Reshaping a helical minibinder against a BspA family surface protein

A site that mixes aromatic and aliphatic side chains with charged groups and exposed backbone poses two chemical problems at once. A binder has to cover the greasy surface with a matching shape, and it has to leave the polar groups either in water or paired with a suitable partner. The target here, a BspA family leucine-rich repeat surface protein from Helicobacter salomonis, presented such a site to a 79-residue minibinder. Every structure and every effect on binding described below came from computation, not from experiment.

Target sequence, possibly one domain of the protein: MFYNAIHFNYKISQWDVSKVKDMSHMFQFCENFNKSLDDWDVSNVENMEEMFYECGQFNQPFQNWDVSKVKSMKRMFLGCYRFNQPLGDWDIFSVEDMEEMLKDCTGFYQALDRWNFRIAQVKNGEAMFEGFTYNPMCLRIKLTEND

Starting binder sequence: SLFDFDDDDDFDDDDERKALLSRLEALIEIFEASGDEEIVEALKKAKPKNRRQMRRIIRLLIEGGPDAAREYMEEEGII

Co-folded model of the target and the binder:
Amino acid sequence: MFYNAIHFNYKISQWDVSKVKDMSHMFQFCENFNKSLDDWDVSNVENMEEMFYECGQFNQPFQNWDVSKVKSMKRMFLGCYRFNQPLGDWDIFSVEDMEEMLKDCTGFYQALDRWNFRIAQVKNGEAMFEGFTYNPMCLRIKLTEND
Amino acid sequence: SLFDFDDDDDFDDDDERKALLSRLEALIEIFEASGDEEIVEALKKAKPKNRRQMRRIIRLLIEGGPDAAREYMEEEGII
């Protein structure tokens, strides 16, 4: 059996995105998308609004991403039901909008406690964790029915 | 052009239209940076009939690569 996805993975991972400033909606509604983008140079991106909106199968790490210039992550992972990768090391200093960023990420179980010292820079974080039964900013808080 | 089409099937199409245009602009920038002039010219000449064709083009660019998207556009008379 031949894996046609091998060619697709090779091509998308080799895309030169280093000059892109606006990645908003890039994979919006790509329900079956689950390819690694960890080799992308996103260091000039300023807008990631809805970049993975409703990417229900997406679950790839972002170990090498530099998001320090990103100003909006609004709804970036809204509805990513399988997404469960670490984000706590992201430099979110420039982010101004995280509204509904992880809404309905029902499979997400990662600590975001490192964001507590930087979250004061976020001007719009309403409903960032809507649909969660715990608070990722408070590592070790398990399910609570009253939150 | 790629952004010039008729589609009246949906009440909330203004937000989807903006999102589709934003994605296409970013993809054009990516392919320009990579030197893929053939797909860039094709996308700039494309005349999709509706948002369904636009979504198909974007999905093919992302999942199938520029050759797959160009073949679809040629088959459908979009270019």

In the starting model, the binder's first helix made most of the contacts. Its L27, I30 and F31 gathered around target W15, with L27 also reaching target M26 and I30 reaching target V17 and V20. Binder R23 lay against target H25 and M26 and hydrogen-bonded to their backbone. Binder A19 rested on target H25, binder A33 rested on target D16, and binder S22 hydrogen-bonded to target S24. From the third helix, binder I62 met target M26, F27 and F33.

The first variant combined A26V, E29R and A33V in the binder's first helix and was predicted to weaken binding. Originally, A26 had grazed target D22 and M26, E29 had grazed target V20, and A33 had sat against target D16. The variant could not be placed on the target with confidence, so its new contacts were unknown. Branched valines may have crowded spaces suited to alanine, but the charge reversal at position 29 could also have contributed.

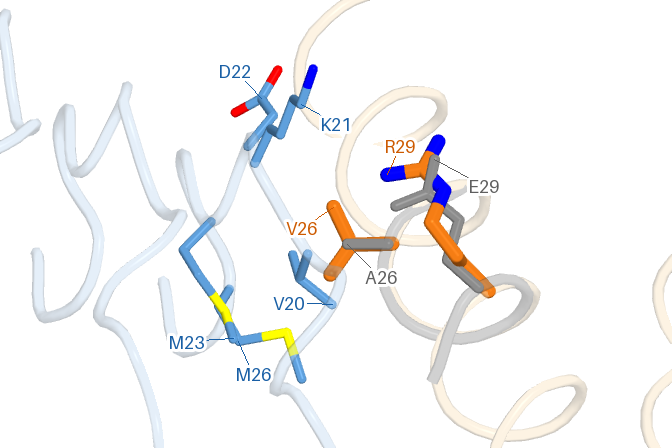
Binder mutations A26V and E29R near target V20, D22 and M26, with old side chains in gray, new ones in orange and target residues in blue. Throughout, dashed lines are the polar contacts of just the one model drawn; a bond that most other predictions lack is treated as absent in the text.

L61I, made alone in the starting binder's third helix, was predicted to strengthen binding. Leucine had only brushed target W15, whereas isoleucine packed against it, and binder S22 gained a hydrogen bond to target D22 elsewhere. Leucine and isoleucine have the same atoms but branch at different carbons, so the gain plausibly came from a shape that better fitted the tryptophan ring. This became the best design so far.

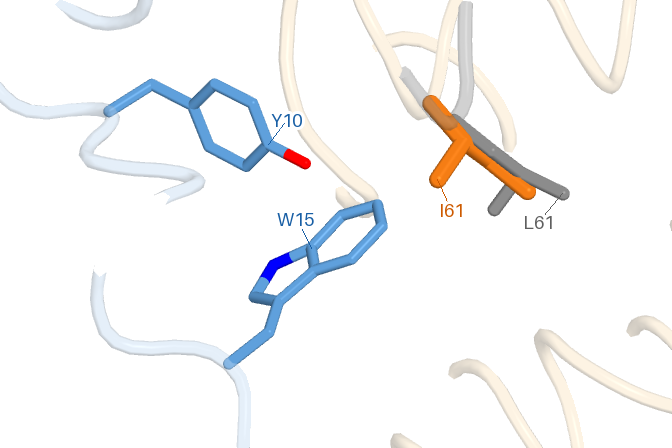
Binder mutation L61I with target Y10 and W15.

Adding I61V, P66Y and D67N to that design was predicted to weaken binding greatly. Binder I61 had contacted target W15, while in the fourth helix P66 had rested on target Y10 and D67 had lacked a regular partner. No reliable bound arrangement emerged. Valine is one carbon smaller than isoleucine and may have fallen short of the tryptophan, although exchanging a compact proline for tyrosine was another possible cause.

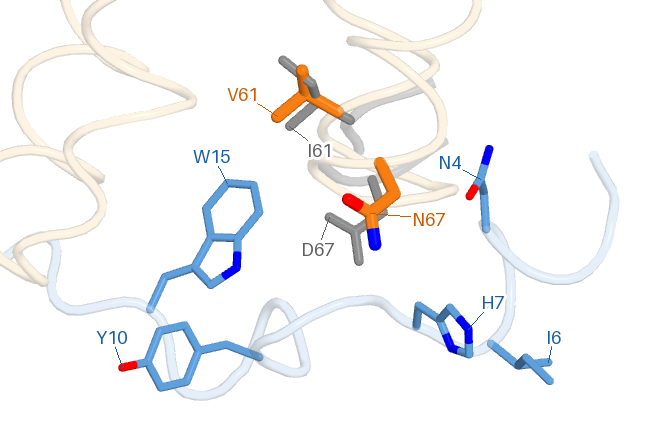
Binder mutations I61V and D67N with target H7, Y10 and W15.

The pair A19V and I30L also brought a large predicted weakening of binding. In the binder's first helix, A19 had touched target H25, and I30 had fitted among target W15, V17 and V20. The variant's position on the target was uncertain. Extra bulk beside the histidine or altered branching in the hydrophobic cluster could each have spoiled the fit, conservative as both mutations looked.

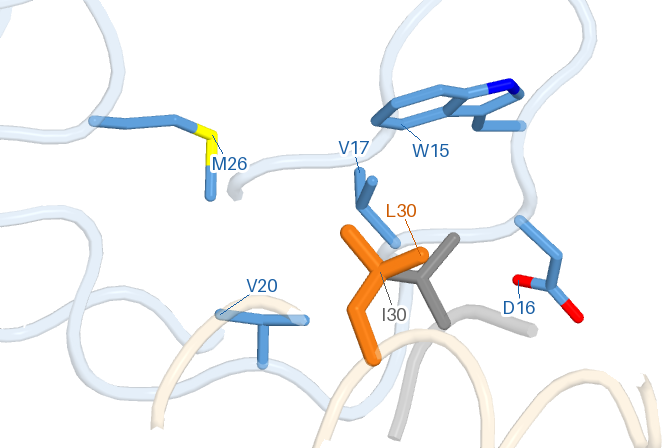
Binder mutation I30L among target W15, V17 and V20.

A26F on its own was predicted to weaken binding sharply. The binder's alanine had lightly touched target V20, D22 and M26, and with phenylalanine there the model no longer settled on a complex. Light contact does not necessarily mean that there is a cavity to fill. The ring probably needed more room than existed between the first helix and the target.

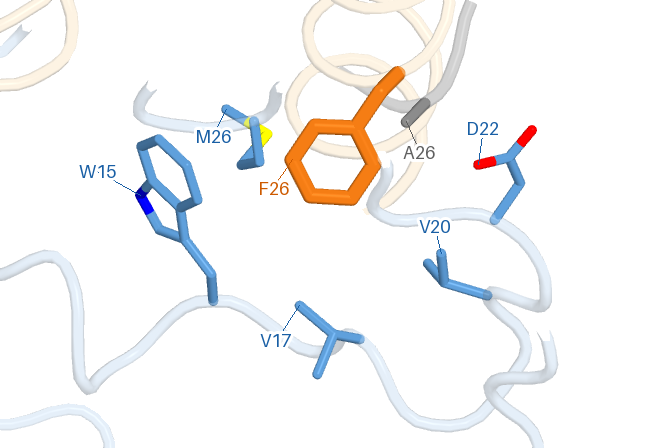
Binder mutation A26F beside target V20, D22 and M26.

Together, S34N and R59Y were predicted to strengthen binding. In the first helix, binder S34 had made no lasting contact, but the longer asparagine lay against target D16 and hydrogen-bonded to its backbone. In the third helix, binder R59 had hydrogen-bonded to the backbone of target F29, whereas tyrosine only skimmed target N4. The asparagine's amide offered a plausible explanation, though neither mutation was tested alone. Both joined L61I in the best design so far.

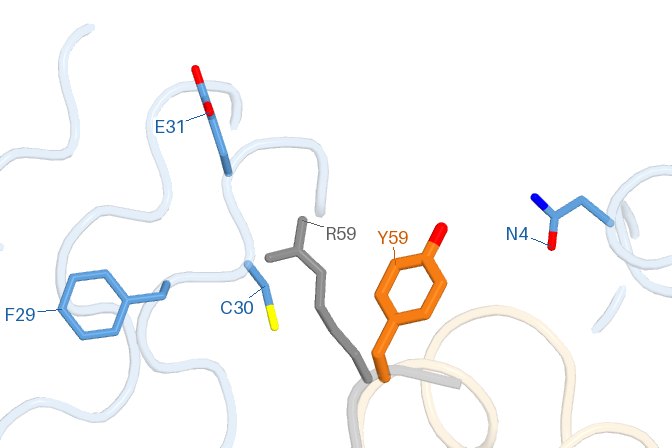
Binder mutation R59Y with target N4, F29, C30 and E31.

With A19G and A69K, predicted binding became much weaker. Binder A19 had packed against target H25, while A69 in the fourth helix had no consistent target partner. The new contacts could not be assigned reliably. Glycine removes alanine's methyl group and makes a helix more flexible, either of which might have hurt, but an effect of the lysine could not be excluded.

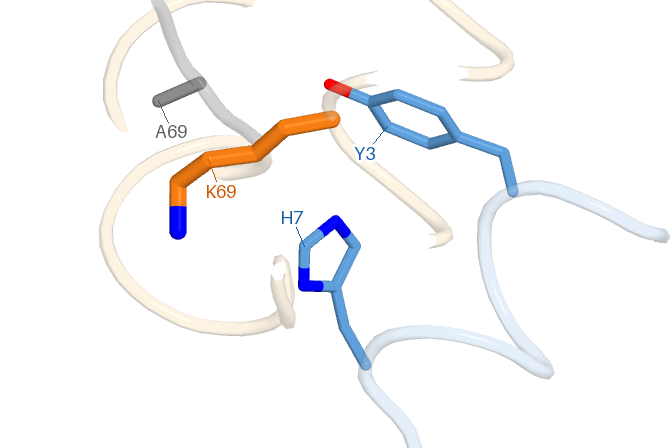
Binder mutation A69K near target Y3 and H7, with the variant laid onto the earlier design's pose.

D14P, early in the binder's first helix, was predicted to weaken binding. Neither aspartate nor proline made a persistent contact with the target. Elsewhere, binder S22 gained a hydrogen bond to target S24, and binder R55 and I62 gained packing against target F29 and K35, respectively. These contacts did not explain the loss. Proline may have altered the local backbone, or the missing negative charge may have mattered.

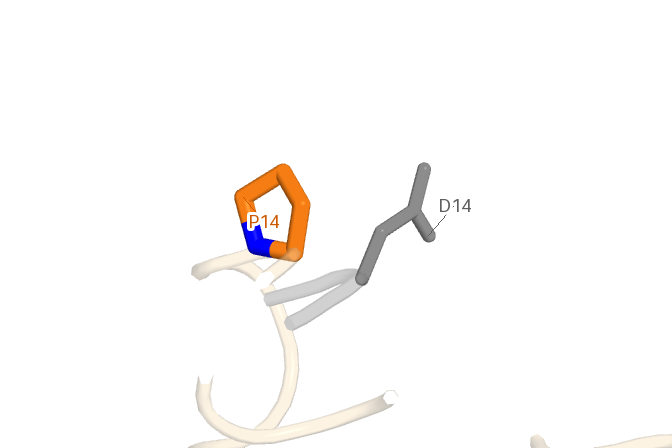
Binder mutation D14P, with no target residue close enough to be drawn.

A variant carrying I61W, E63F and E71I was predicted to weaken binding severely. Binder I61 had packed against target W15, E63 had held target K35 through a salt bridge and a backbone hydrogen bond, and E71 had leaned on target Y3. No trustworthy model of the new interface was obtained. Phenylalanine cannot form a salt bridge, and tryptophan may have been too large for position 61, but the individual effects could not be separated.

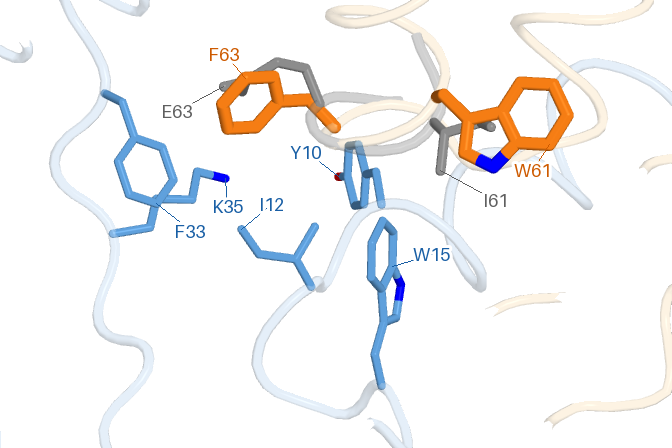
Binder mutations E63F and I61W with target W15, F33 and K35.

Combining N34Y, A69G and E71L led to far weaker predicted binding. The mutations replaced the binder asparagine that bonded to the backbone of target D16, an alanine without a regular contact, and the glutamate beside target Y3. How this variant would sit was unresolved. A bulky ring in place of the amide was one plausible cause, and a glycine loosening the fourth helix was another.

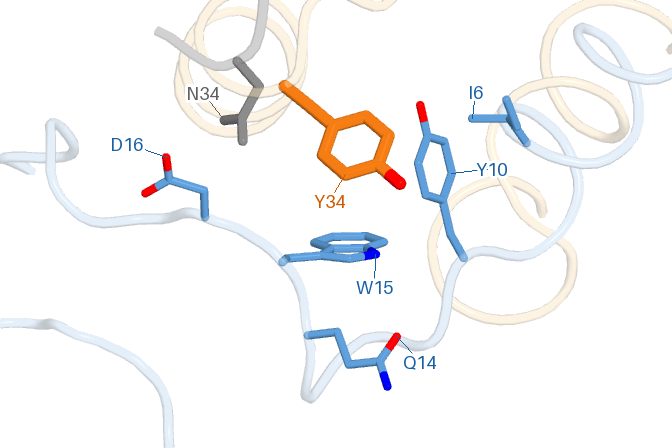
Binder mutation N34Y near target Q14, W15 and D16.

L2F paired with I61W was likewise predicted to weaken binding greatly. Binder L2 lay in a loop with no stable target contact, whereas I61 lay against target W15. Again, the partners had no dependable arrangement. Both variants containing I61W had now fared badly, which suggested that a second tryptophan did not fit beside the target's own, although neither variant isolated it.

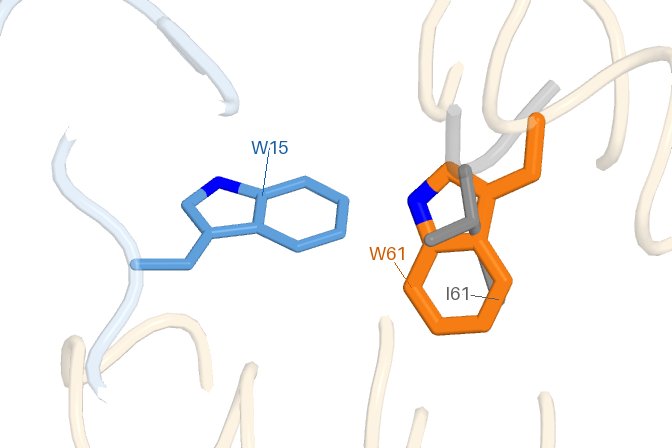
Binder mutation I61W beside target W15.

For I30G with E71R, the prediction was a large weakening of binding. Binder I30 had spanned target W15, V17 and V20, and E71 had touched target Y3. Although the variant's contacts were uncertain, glycine has no side chain with which to cover that hydrophobic patch. Lost packing and a more flexible first helix were therefore reasonable suspects.

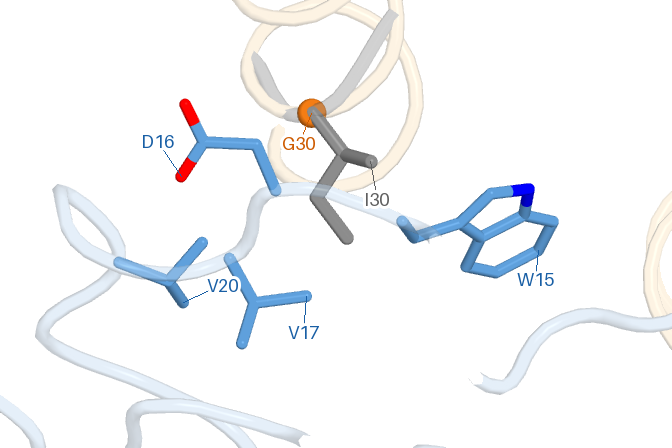
Binder mutation I30G with target W15, V17 and V20, the variant being laid onto the earlier design's pose.

E71R and Y72P, neighbors in the binder's fourth helix, were predicted to weaken binding by a wide margin. Arginine did not keep the glutamate's contact with target Y3, and position 72 had no steady partner before or after. Proline lacks the backbone hydrogen used in helical hydrogen bonds, so it may have damaged the binder's own structure without touching the target.

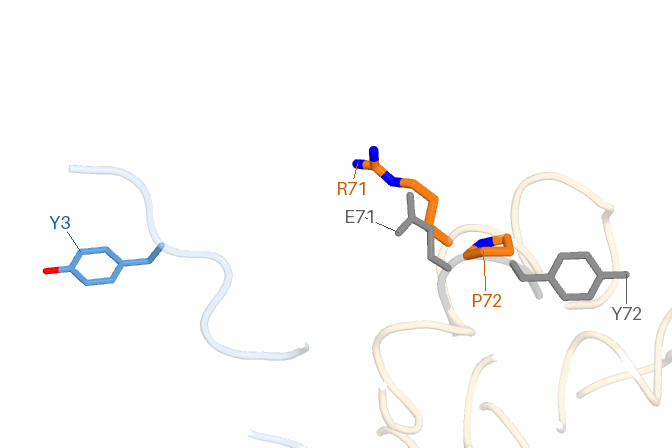
Binder mutations E71R and Y72P with target Y3.

A26R, I61V and P66V together made predicted binding much weaker. Binder A26 had sat lightly against target V20, D22 and M26, I61 against target W15, and P66 against target Y10. The variant's placement was too uncertain to reveal new contacts. Valine, phenylalanine and arginine at position 26 had each accompanied a loss, consistent with limited room there, though I61V had also appeared in an earlier losing variant.

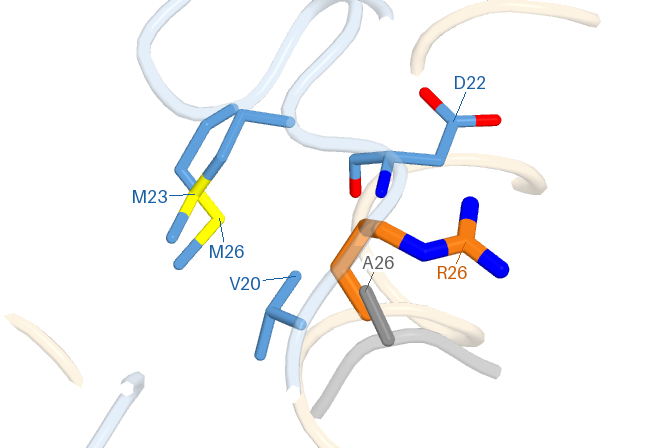
Binder mutation A26R beside target V20, D22, M23 and M26.

The combination of E63D, E71R and Y72E left predicted binding about the same. The shorter aspartate at binder position 63 lost the salt bridge and backbone hydrogen bond to target K35, making only glancing contacts with target Y3, H7, Y10 and K35. Binder R71 again lost the packing against target Y3, and position 72 remained unengaged. Unless the mutations offset one another, those lost interactions contributed little. The result also pointed toward glycine and proline as the trouble in the earlier E71R variants. These mutations were not carried forward.

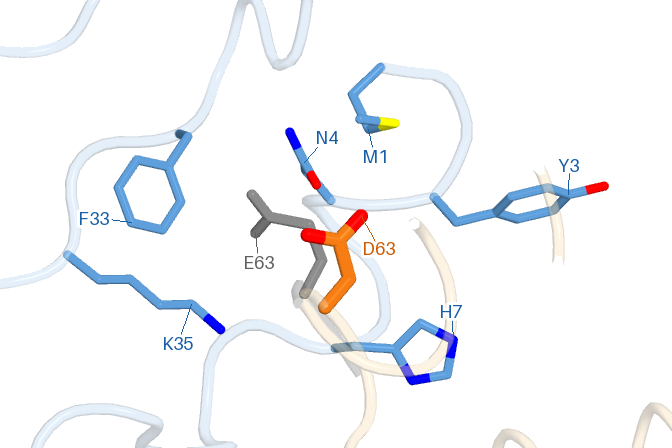
Binder mutation E63D with target Y3, H7 and K35.

Introducing F31W, I61F and E63Q was predicted to weaken binding drastically. Binder F31 and I61 had both contacted target W15, and E63 had paired with target K35. The variant had no convincing placement. Since the salt bridge had just appeared dispensable, crowding from the two enlarged side chains around the target tryptophan seemed the more likely cause.

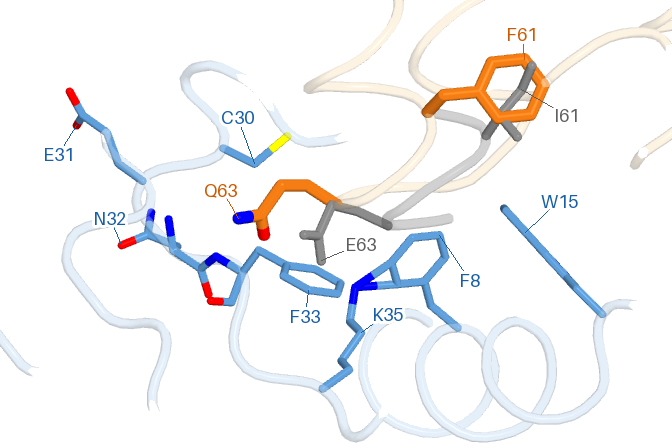
Binder mutations E63Q and I61F with target W15, F33 and K35.

A variant with F11D, E29I and I39M was predicted to strengthen binding. Binder E29 had rested on target V20, whereas isoleucine covered both target K19 and V20, and binder A33 regained its packing against target D16. Position 11, in a loop, and position 39, in the second helix, had no lasting target contact before or after. Isoleucine plausibly suited the valine and the lysine's hydrocarbon stem, but its effect was not isolated. All three mutations were kept.

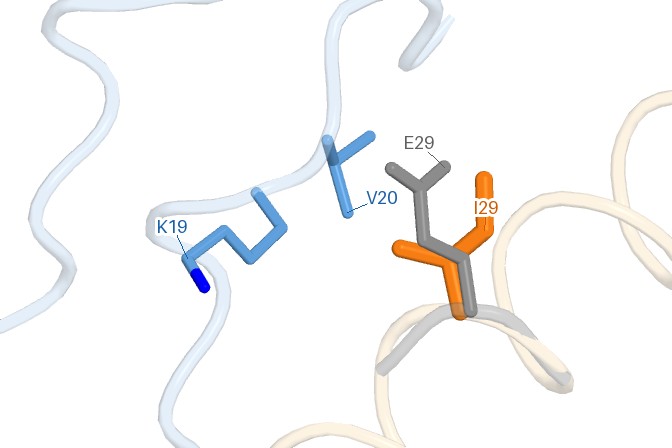
Binder mutation E29I with target K19 and V20.

That variant was the best overall. It carried F11D, E29I, S34N, I39M, R59Y and L61I, had a confidently modelled interface, and was predicted to bind far more strongly than the starting design.

Final binder sequence: SLFDFDDDDDDDDDDERKALLSRLEALIIIFEANGDEEMVEALKKAKPKNRRQMRRIIYLIIEGGPDAAREYMEEEGII

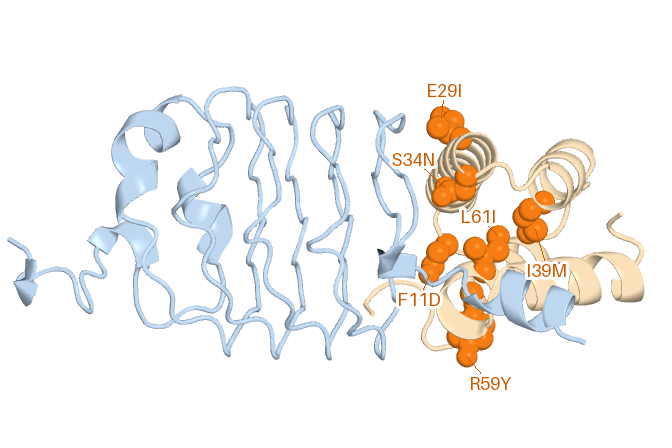
The final complex, with the target in pale blue, the binder in pale orange and the side chains that differ from the start as orange spheres.

The predictions favored closely fitted hydrophobic side chains over target W15, V17, V20, M26, F27 and F33, supplied by leucine at binder position 27 and isoleucines at 29, 30, 61 and 62. Around that patch, they favored polar side chains that reached the target's backbone, with binder R23 bonding to target H25 and M26 and binder N34 to target D16. Small alanines remained at binder positions 19, 26 and 33, and binder D67 rested on target F8. Positions 23, 27 and 62 were never varied, so their support came from modelled contacts alone. The predictions argued against bulk at position 26 and, mostly through combined mutations, against aromatic rings or valine at 61, replacing isoleucine at 30, and introducing glycine or proline into the helices.